# A nanobody against a DUF503 domain-containing protein

The target was a DUF503 domain-containing protein from a Syntrophomonadaceae bacterium.

Target sequence: MLILYGTIEIFMPYSNSLKAKRKIVNSLVDRLRKRVNLSISEVDYHDLWQRSLIGFAIVNSNQKELEKYVTYINDTLFNYFSDIEITAFDYDIISIENN

Starting nanobody, numbered sequentially along the chain: QVQLVETGGGLVQAGGSLRLSCVASGGSFRIQQMGWFRQAPGKERDFVAGIRWVSGSTYYQDSVKGRFTISRDNAKNTVYLQMNSLKPEDTAVYYCKAYGKYTDPDNPVFQVWGRGTLVTVSS

All structures and binding changes here were predicted by computation, and none was measured.

## The target helix around Asp75

The double substitution K101N and D106Q seemed to hurt predicted binding. In the parent, Lys101 of CDR3 formed a salt bridge with the target's Asp75, while Asp106 had no steady partner. The mutant could not be placed with confidence. Neutral asparagine cannot keep an ion pair, a plausible cause, although the two substitutions were not separated.

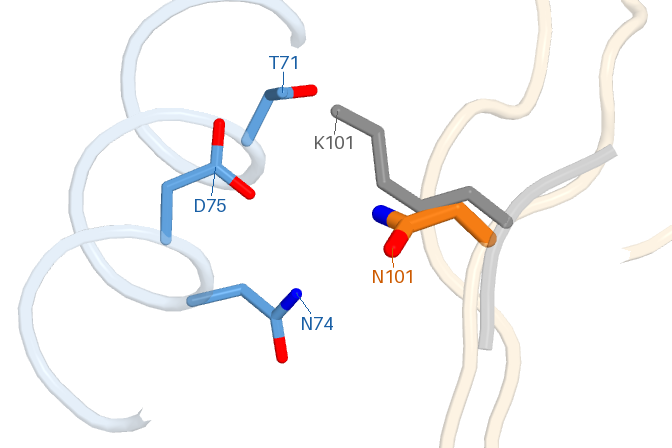
K101N beside target Thr71, Asn74 and Asp75, with the old side chain gray, the new one orange and the target's residues blue. Each close-up shows one of several predicted models, with close polar atoms joined by dashes; some don't hold up in repeat predictions, and the text doesn't count them.

Incorporating K101F alone reduced the predicted affinity. Again no reliable pose emerged. A phenyl ring offers a carboxylate neither charge nor a hydrogen bond, so the result suggested that the pairing with Asp75 mattered.

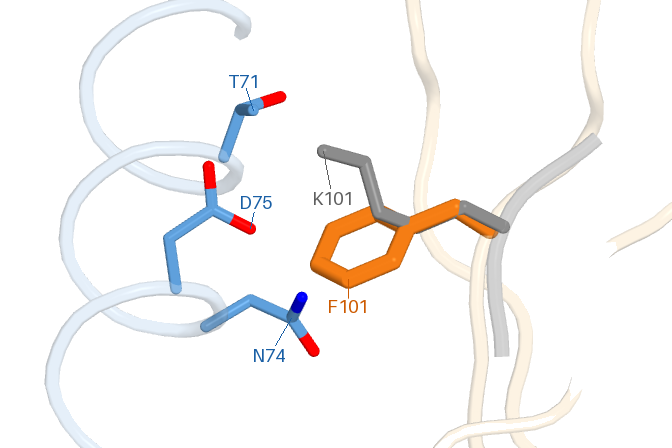
K101F laid onto the parent's pose, near target Thr71, Asn74 and Asp75.

## CDR2 and the loop around Ser82

With G50S and R52K, the nanobody was predicted to bind more loosely. Its Gly50 had only grazed the target's Glu85, but Arg52 had packed against Phe78 and hydrogen-bonded to the backbone of Phe78, Phe81 and Ile84. Lysine keeps the charge without the broad guanidinium group that can span several carbonyls. That may explain the loss, but the mutant's pose was uncertain and Ser50 could have contributed.

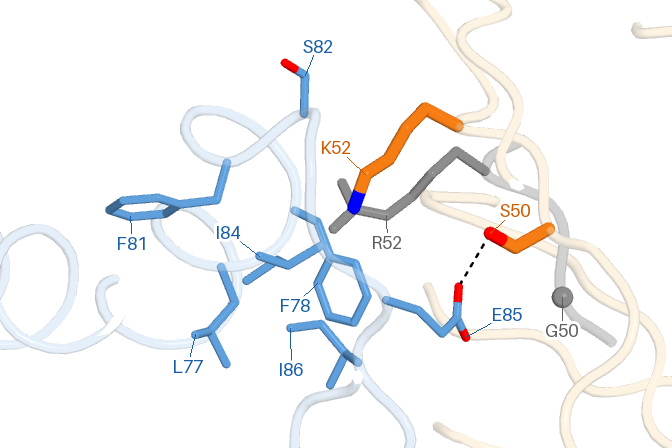
R52K and G50S, with target Phe78, Phe81, Ile84 and Glu85.

The Y59L mutant outperformed the parent in predicted binding. Tyr59 had lain against the target's Pro13, Asp83, Ile84 and Glu85, with a hydrogen bond to the Ser82 backbone. Leucine gave up that bond, kept the packing and added Tyr14, suggesting that nonpolar fit counted for more here. Elsewhere, the binder's Lys97 gained a hydrogen bond to the Thr87 backbone and Val109 reached Val70, while Phe47 left Thr87 and Asp106 came near the like-charged Glu67. Y59L was carried forward.

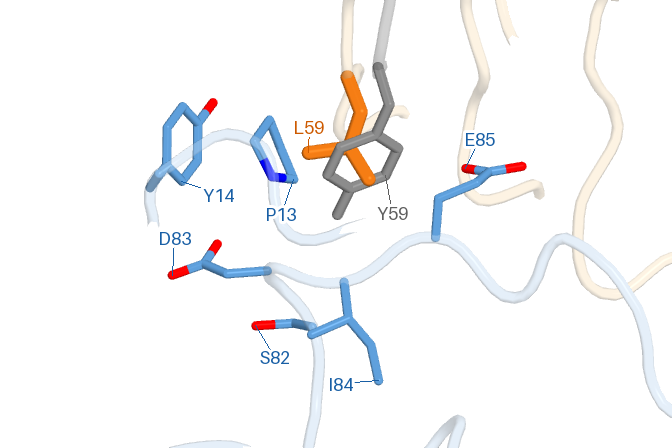
Y59L among target Pro13, Tyr14, Ser82, Asp83, Ile84 and Glu85.

## CDR1 and the strand at Glu85

For the Q33L mutant, modelled binding deteriorated sharply. The parent's Gln33 packed on the target's Phe78 and Glu85 and hydrogen-bonded to both Glu85 and the Ile86 backbone. Leucine is of similar size but cannot make those bonds, and it yielded no trustworthy pose.

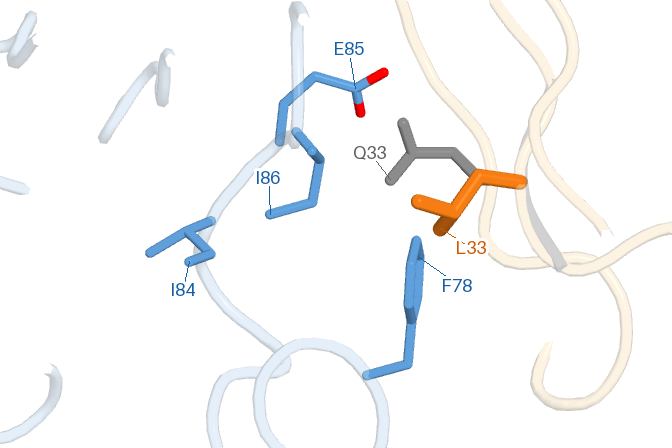
Q33L laid onto the parent's pose, with target Phe78, Glu85 and Ile86.

The Q33I substitution also seemed to hurt predicted binding badly. The pose was again unresolved. With a differently shaped hydrocarbon faring just as poorly, the missing amide became the likelier explanation.

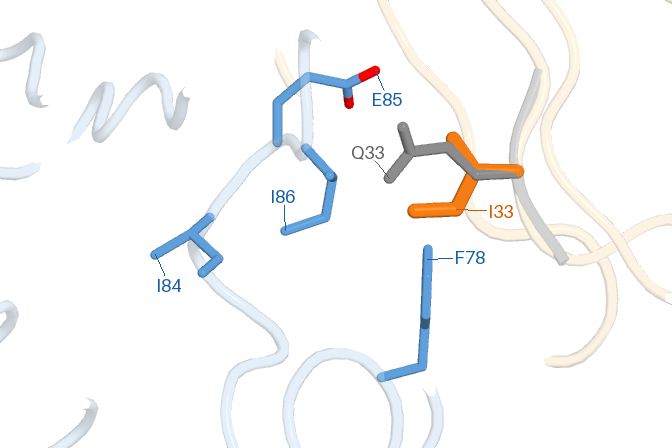
Q33I laid onto the parent's pose, with target Phe78, Glu85 and Ile86.

Incorporating Q32Y and Q33W greatly reduced the predicted affinity. The binder's Gln32 had hydrogen-bonded to the target's Asn74 and rested on Phe78, so this mutant replaced neighbouring polar contacts with bulky rings. It had no dependable pose, and because other replacements of Gln33 were damaging alone, it said little about position 32.

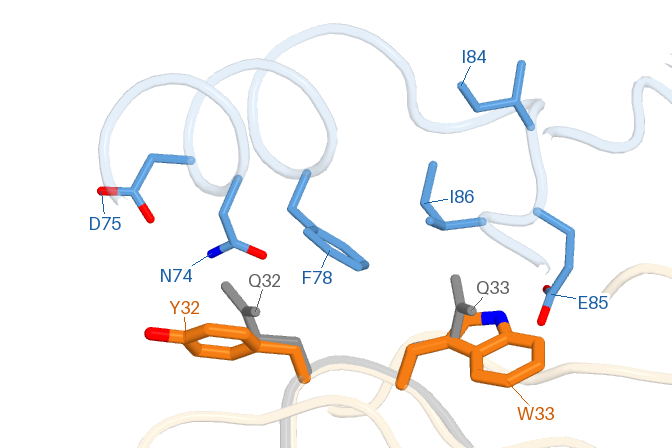
Q33W and Q32Y laid onto the parent's pose, with target Asn74, Phe78, Glu85 and Ile86.

## Along the helix and its neighbouring strand

With D106S and V109A in CDR3, the nanobody was expected to hold the target more loosely. Ser106 removed the like-charge approach to the target's Glu67 and found no steady partner. Val109 had packed on Val70, Asn74 and Tyr91, whereas alanine reached only Asn74. The binder's Tyr99 also traded packing on Phe89 for a hydrogen bond to the Ile86 backbone, and Lys101 packed against Asp75. Lost nonpolar surface may have outweighed the relief of repulsion, but neither substitution was tested alone.

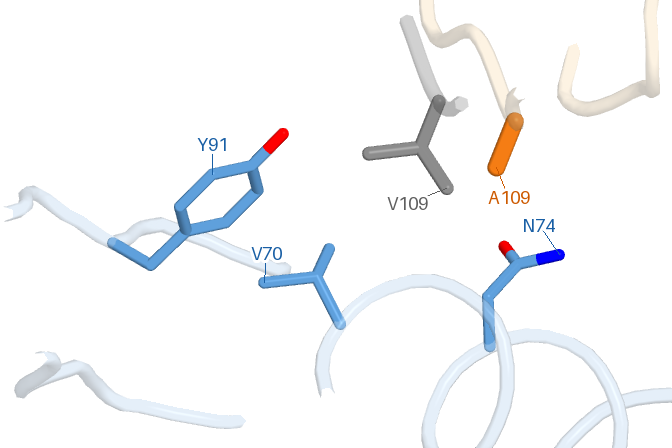
V109A facing target Val70, Asn74 and Tyr91.

Back in CDR1, the Q33R mutant underperformed the parent in predicted binding. The drop was smaller than with leucine or isoleucine, though the pose remained uncertain. Arginine can donate hydrogen bonds and might suit the target's Glu85, but it is longer than glutamine and cannot accept them. The site seemed to need the amide's particular geometry as well as polarity.

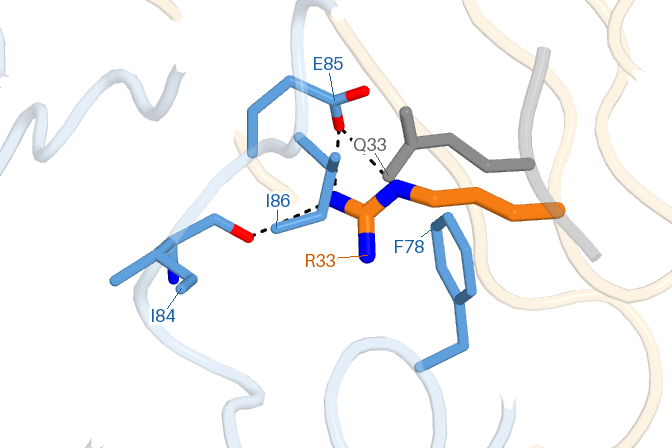
Q33R laid onto the parent's pose, with target Phe78, Glu85 and Ile86.

For the P108L mutant, predicted binding stayed about the same. The binder's Pro108 had only brushed the target's Glu67, Val70, Thr71 and Tyr91, and leucine made no lasting contact, as might be expected at the rim of an interface. Gln33 lost its packing on Glu85 and its bond to the Ile86 backbone, and Val109 left Val70, without evident cost. The parent was retained.

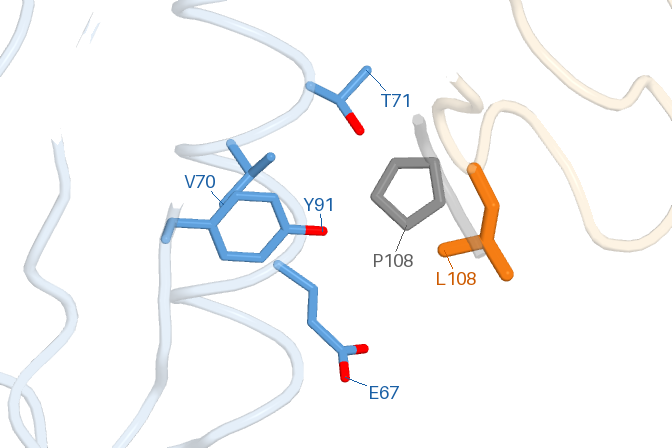
P108L near target Glu67, Val70, Thr71 and Tyr91.

The pair R52I and K101G seemed to hurt predicted binding severely. In this parent, Arg52 packed on the target's Phe78 and Ser82 and bonded to the backbone of Phe81 and Ile84, while Lys101 paired with Asp75. Neither replacement could supply those polar interactions, and the mutant found no convincing placement. How the loss divided between them was unknown.

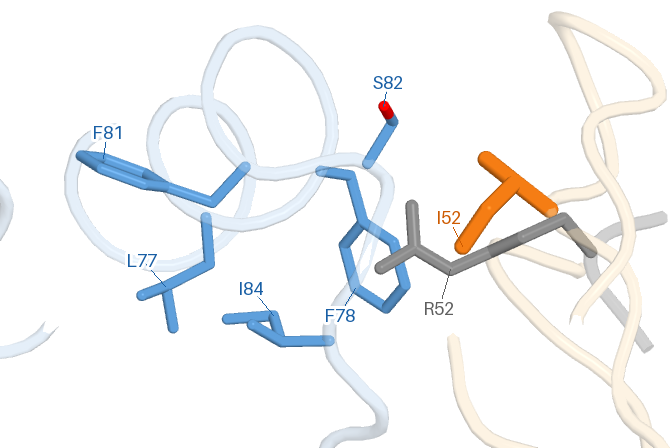
R52I with target Leu77, Phe78, Phe81, Ser82 and Ile84.

## Around Phe78 and Ile86

Incorporating Y99F boosted the predicted affinity substantially. Tyr99 of CDR3 had hydrogen-bonded to the target's Asn74 and packed on Asn74, Phe78, Ile86 and Phe89. Phenylalanine kept Phe78 and Ile86 and exchanged the others for Thr87 and Ala88. Removing the hydroxyl apparently let the ring settle against the strand, and may have spared the cost of burying a polar group. Meanwhile the binder's Lys101 packed on Asp75, Asp106 no longer sat near Glu67, and Val109 lost Val70. This mutant became the parent.

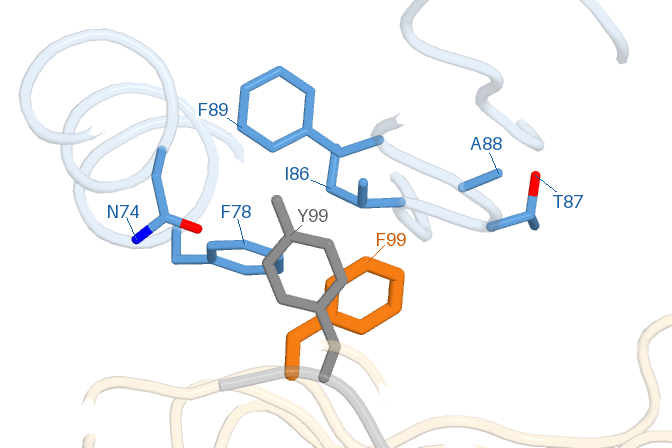
Y99F among target Asn74, Phe78, Ile86, Thr87, Ala88 and Phe89.

With R30S in CDR1, the nanobody was predicted to bind much like the parent. Neither arginine nor serine made a steady contact with the target, which probably explained the indifference. The substitution was not kept.

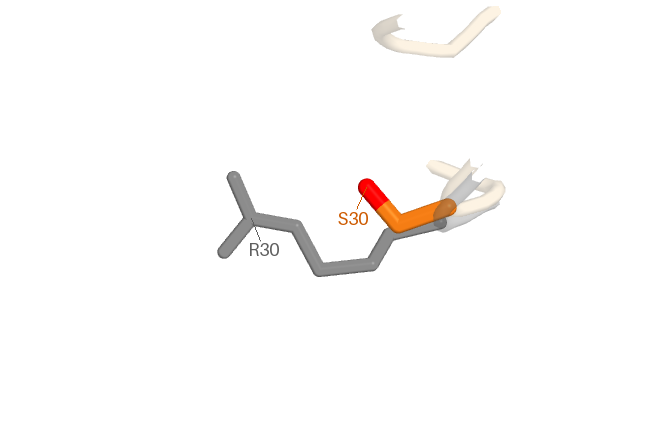
R30S, with no target residue close enough to be drawn.

The mutant carrying G35S and V109P outperformed the parent in modelled binding. The binder's Gly35 had scarcely reached the target's Glu85, and serine now hydrogen-bonded to it, although Gln33 stopped packing there. Pro109 rested on Asn74 as valine had, and may have stiffened CDR3. Either the new bond or the restrained loop could have been responsible, and both substitutions were carried forward.

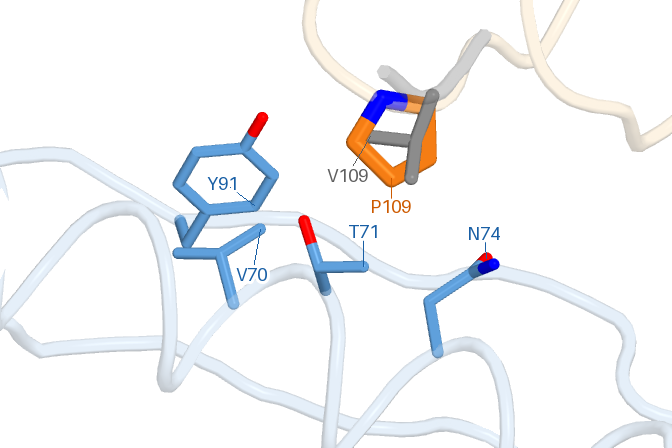
V109P with target Val70, Thr71, Asn74 and Tyr91.

For the mutant with G50L and L59I, predicted binding deteriorated markedly. Leu50 packed on the target's Glu85, which glycine had hardly touched. Ile59 kept Pro13, Asp83 and Ile84 but lost Tyr14 and Glu85. The hydrogen bonds from the binder's Gln33 and Ser35 to Glu85 disappeared, as did the one from Gln33 to the Ile86 backbone. Leu50 may have crowded the carboxylate away from its partners, though the poorer fit of the β-branched Ile59 could also have mattered.

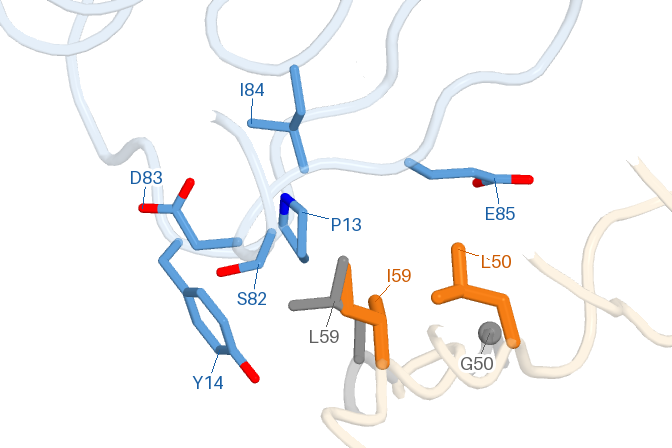
L59I and G50L with target Pro13, Tyr14, Asp83, Ile84 and Glu85.

The combination of F99L and K101Y seemed to hurt predicted binding greatly. Leu99 still touched the target's Phe78 and Ile86 but no longer reached Thr87 or Ala88. Tyr101 only skimmed Asn74 and Asp75, leaving no salt bridge. The binder's Phe37 also lost Thr87, while Pro109 gained Tyr91. Reduced packing and the missing charge probably both contributed, though their shares could not be separated.

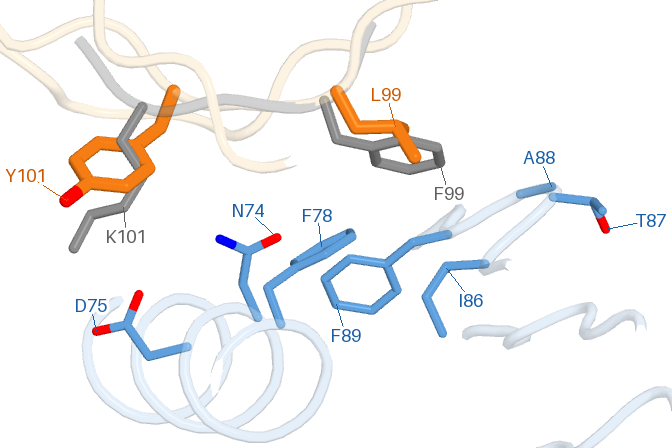
F99L and K101Y with target Asn74, Asp75, Phe78, Ile86, Thr87 and Ala88.

## The complex as a whole

The best design carried G35S, Y59L, Y99F and V109P. It was predicted to bind far better than the starting nanobody, with a confidently modelled interface.

Final sequence: QVQLVETGGGLVQAGGSLRLSCVASGGSFRIQQMSWFRQAPGKERDFVAGIRWVSGSTLYQDSVKGRFTISRDNAKNTVYLQMNSLKPEDTAVYYCKAFGKYTDPDNPPFQVWGRGTLVTVSS

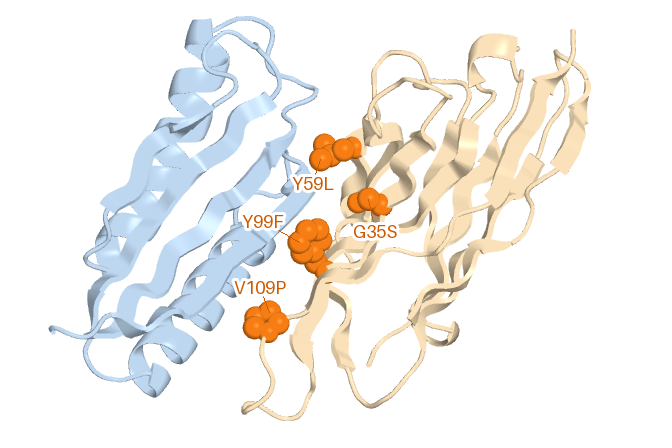
The final complex, with the target pale blue, the binder pale orange and the side chains that differ from the start as orange spheres.

The predictions favored a binder that surrounded the target's Phe78 and followed the strand from Glu85 to Asp90. Nonpolar side chains suited two sites: phenylalanine at binder position 99, against Phe78 and Ile86 through Ala88, and leucine at 59, against Pro13 and Tyr14. Both did better than tyrosine despite giving up a hydrogen bond.

The polar sites favored glutamine at 33 for Glu85 and the Ile86 backbone, and lysine at 101 for Asp75. Arginine at 52, bonded to the backbone between Leu77 and Ile84, also looked worth keeping, as did Ser35 and Pro109, though these were only changed alongside other substitutions. In the final model, the binder's Gln32, Phe37, Phe47, Lys97 and Gln111 added support, and its Glu44 paired with the target's Arg51.

The predictions argued against replacing Gln33, removing the charge at 101 and, less certainly, adding bulk at 50 beside Glu85. Positions 30 and 108 tolerated the substitutions tried but offered no predicted gain.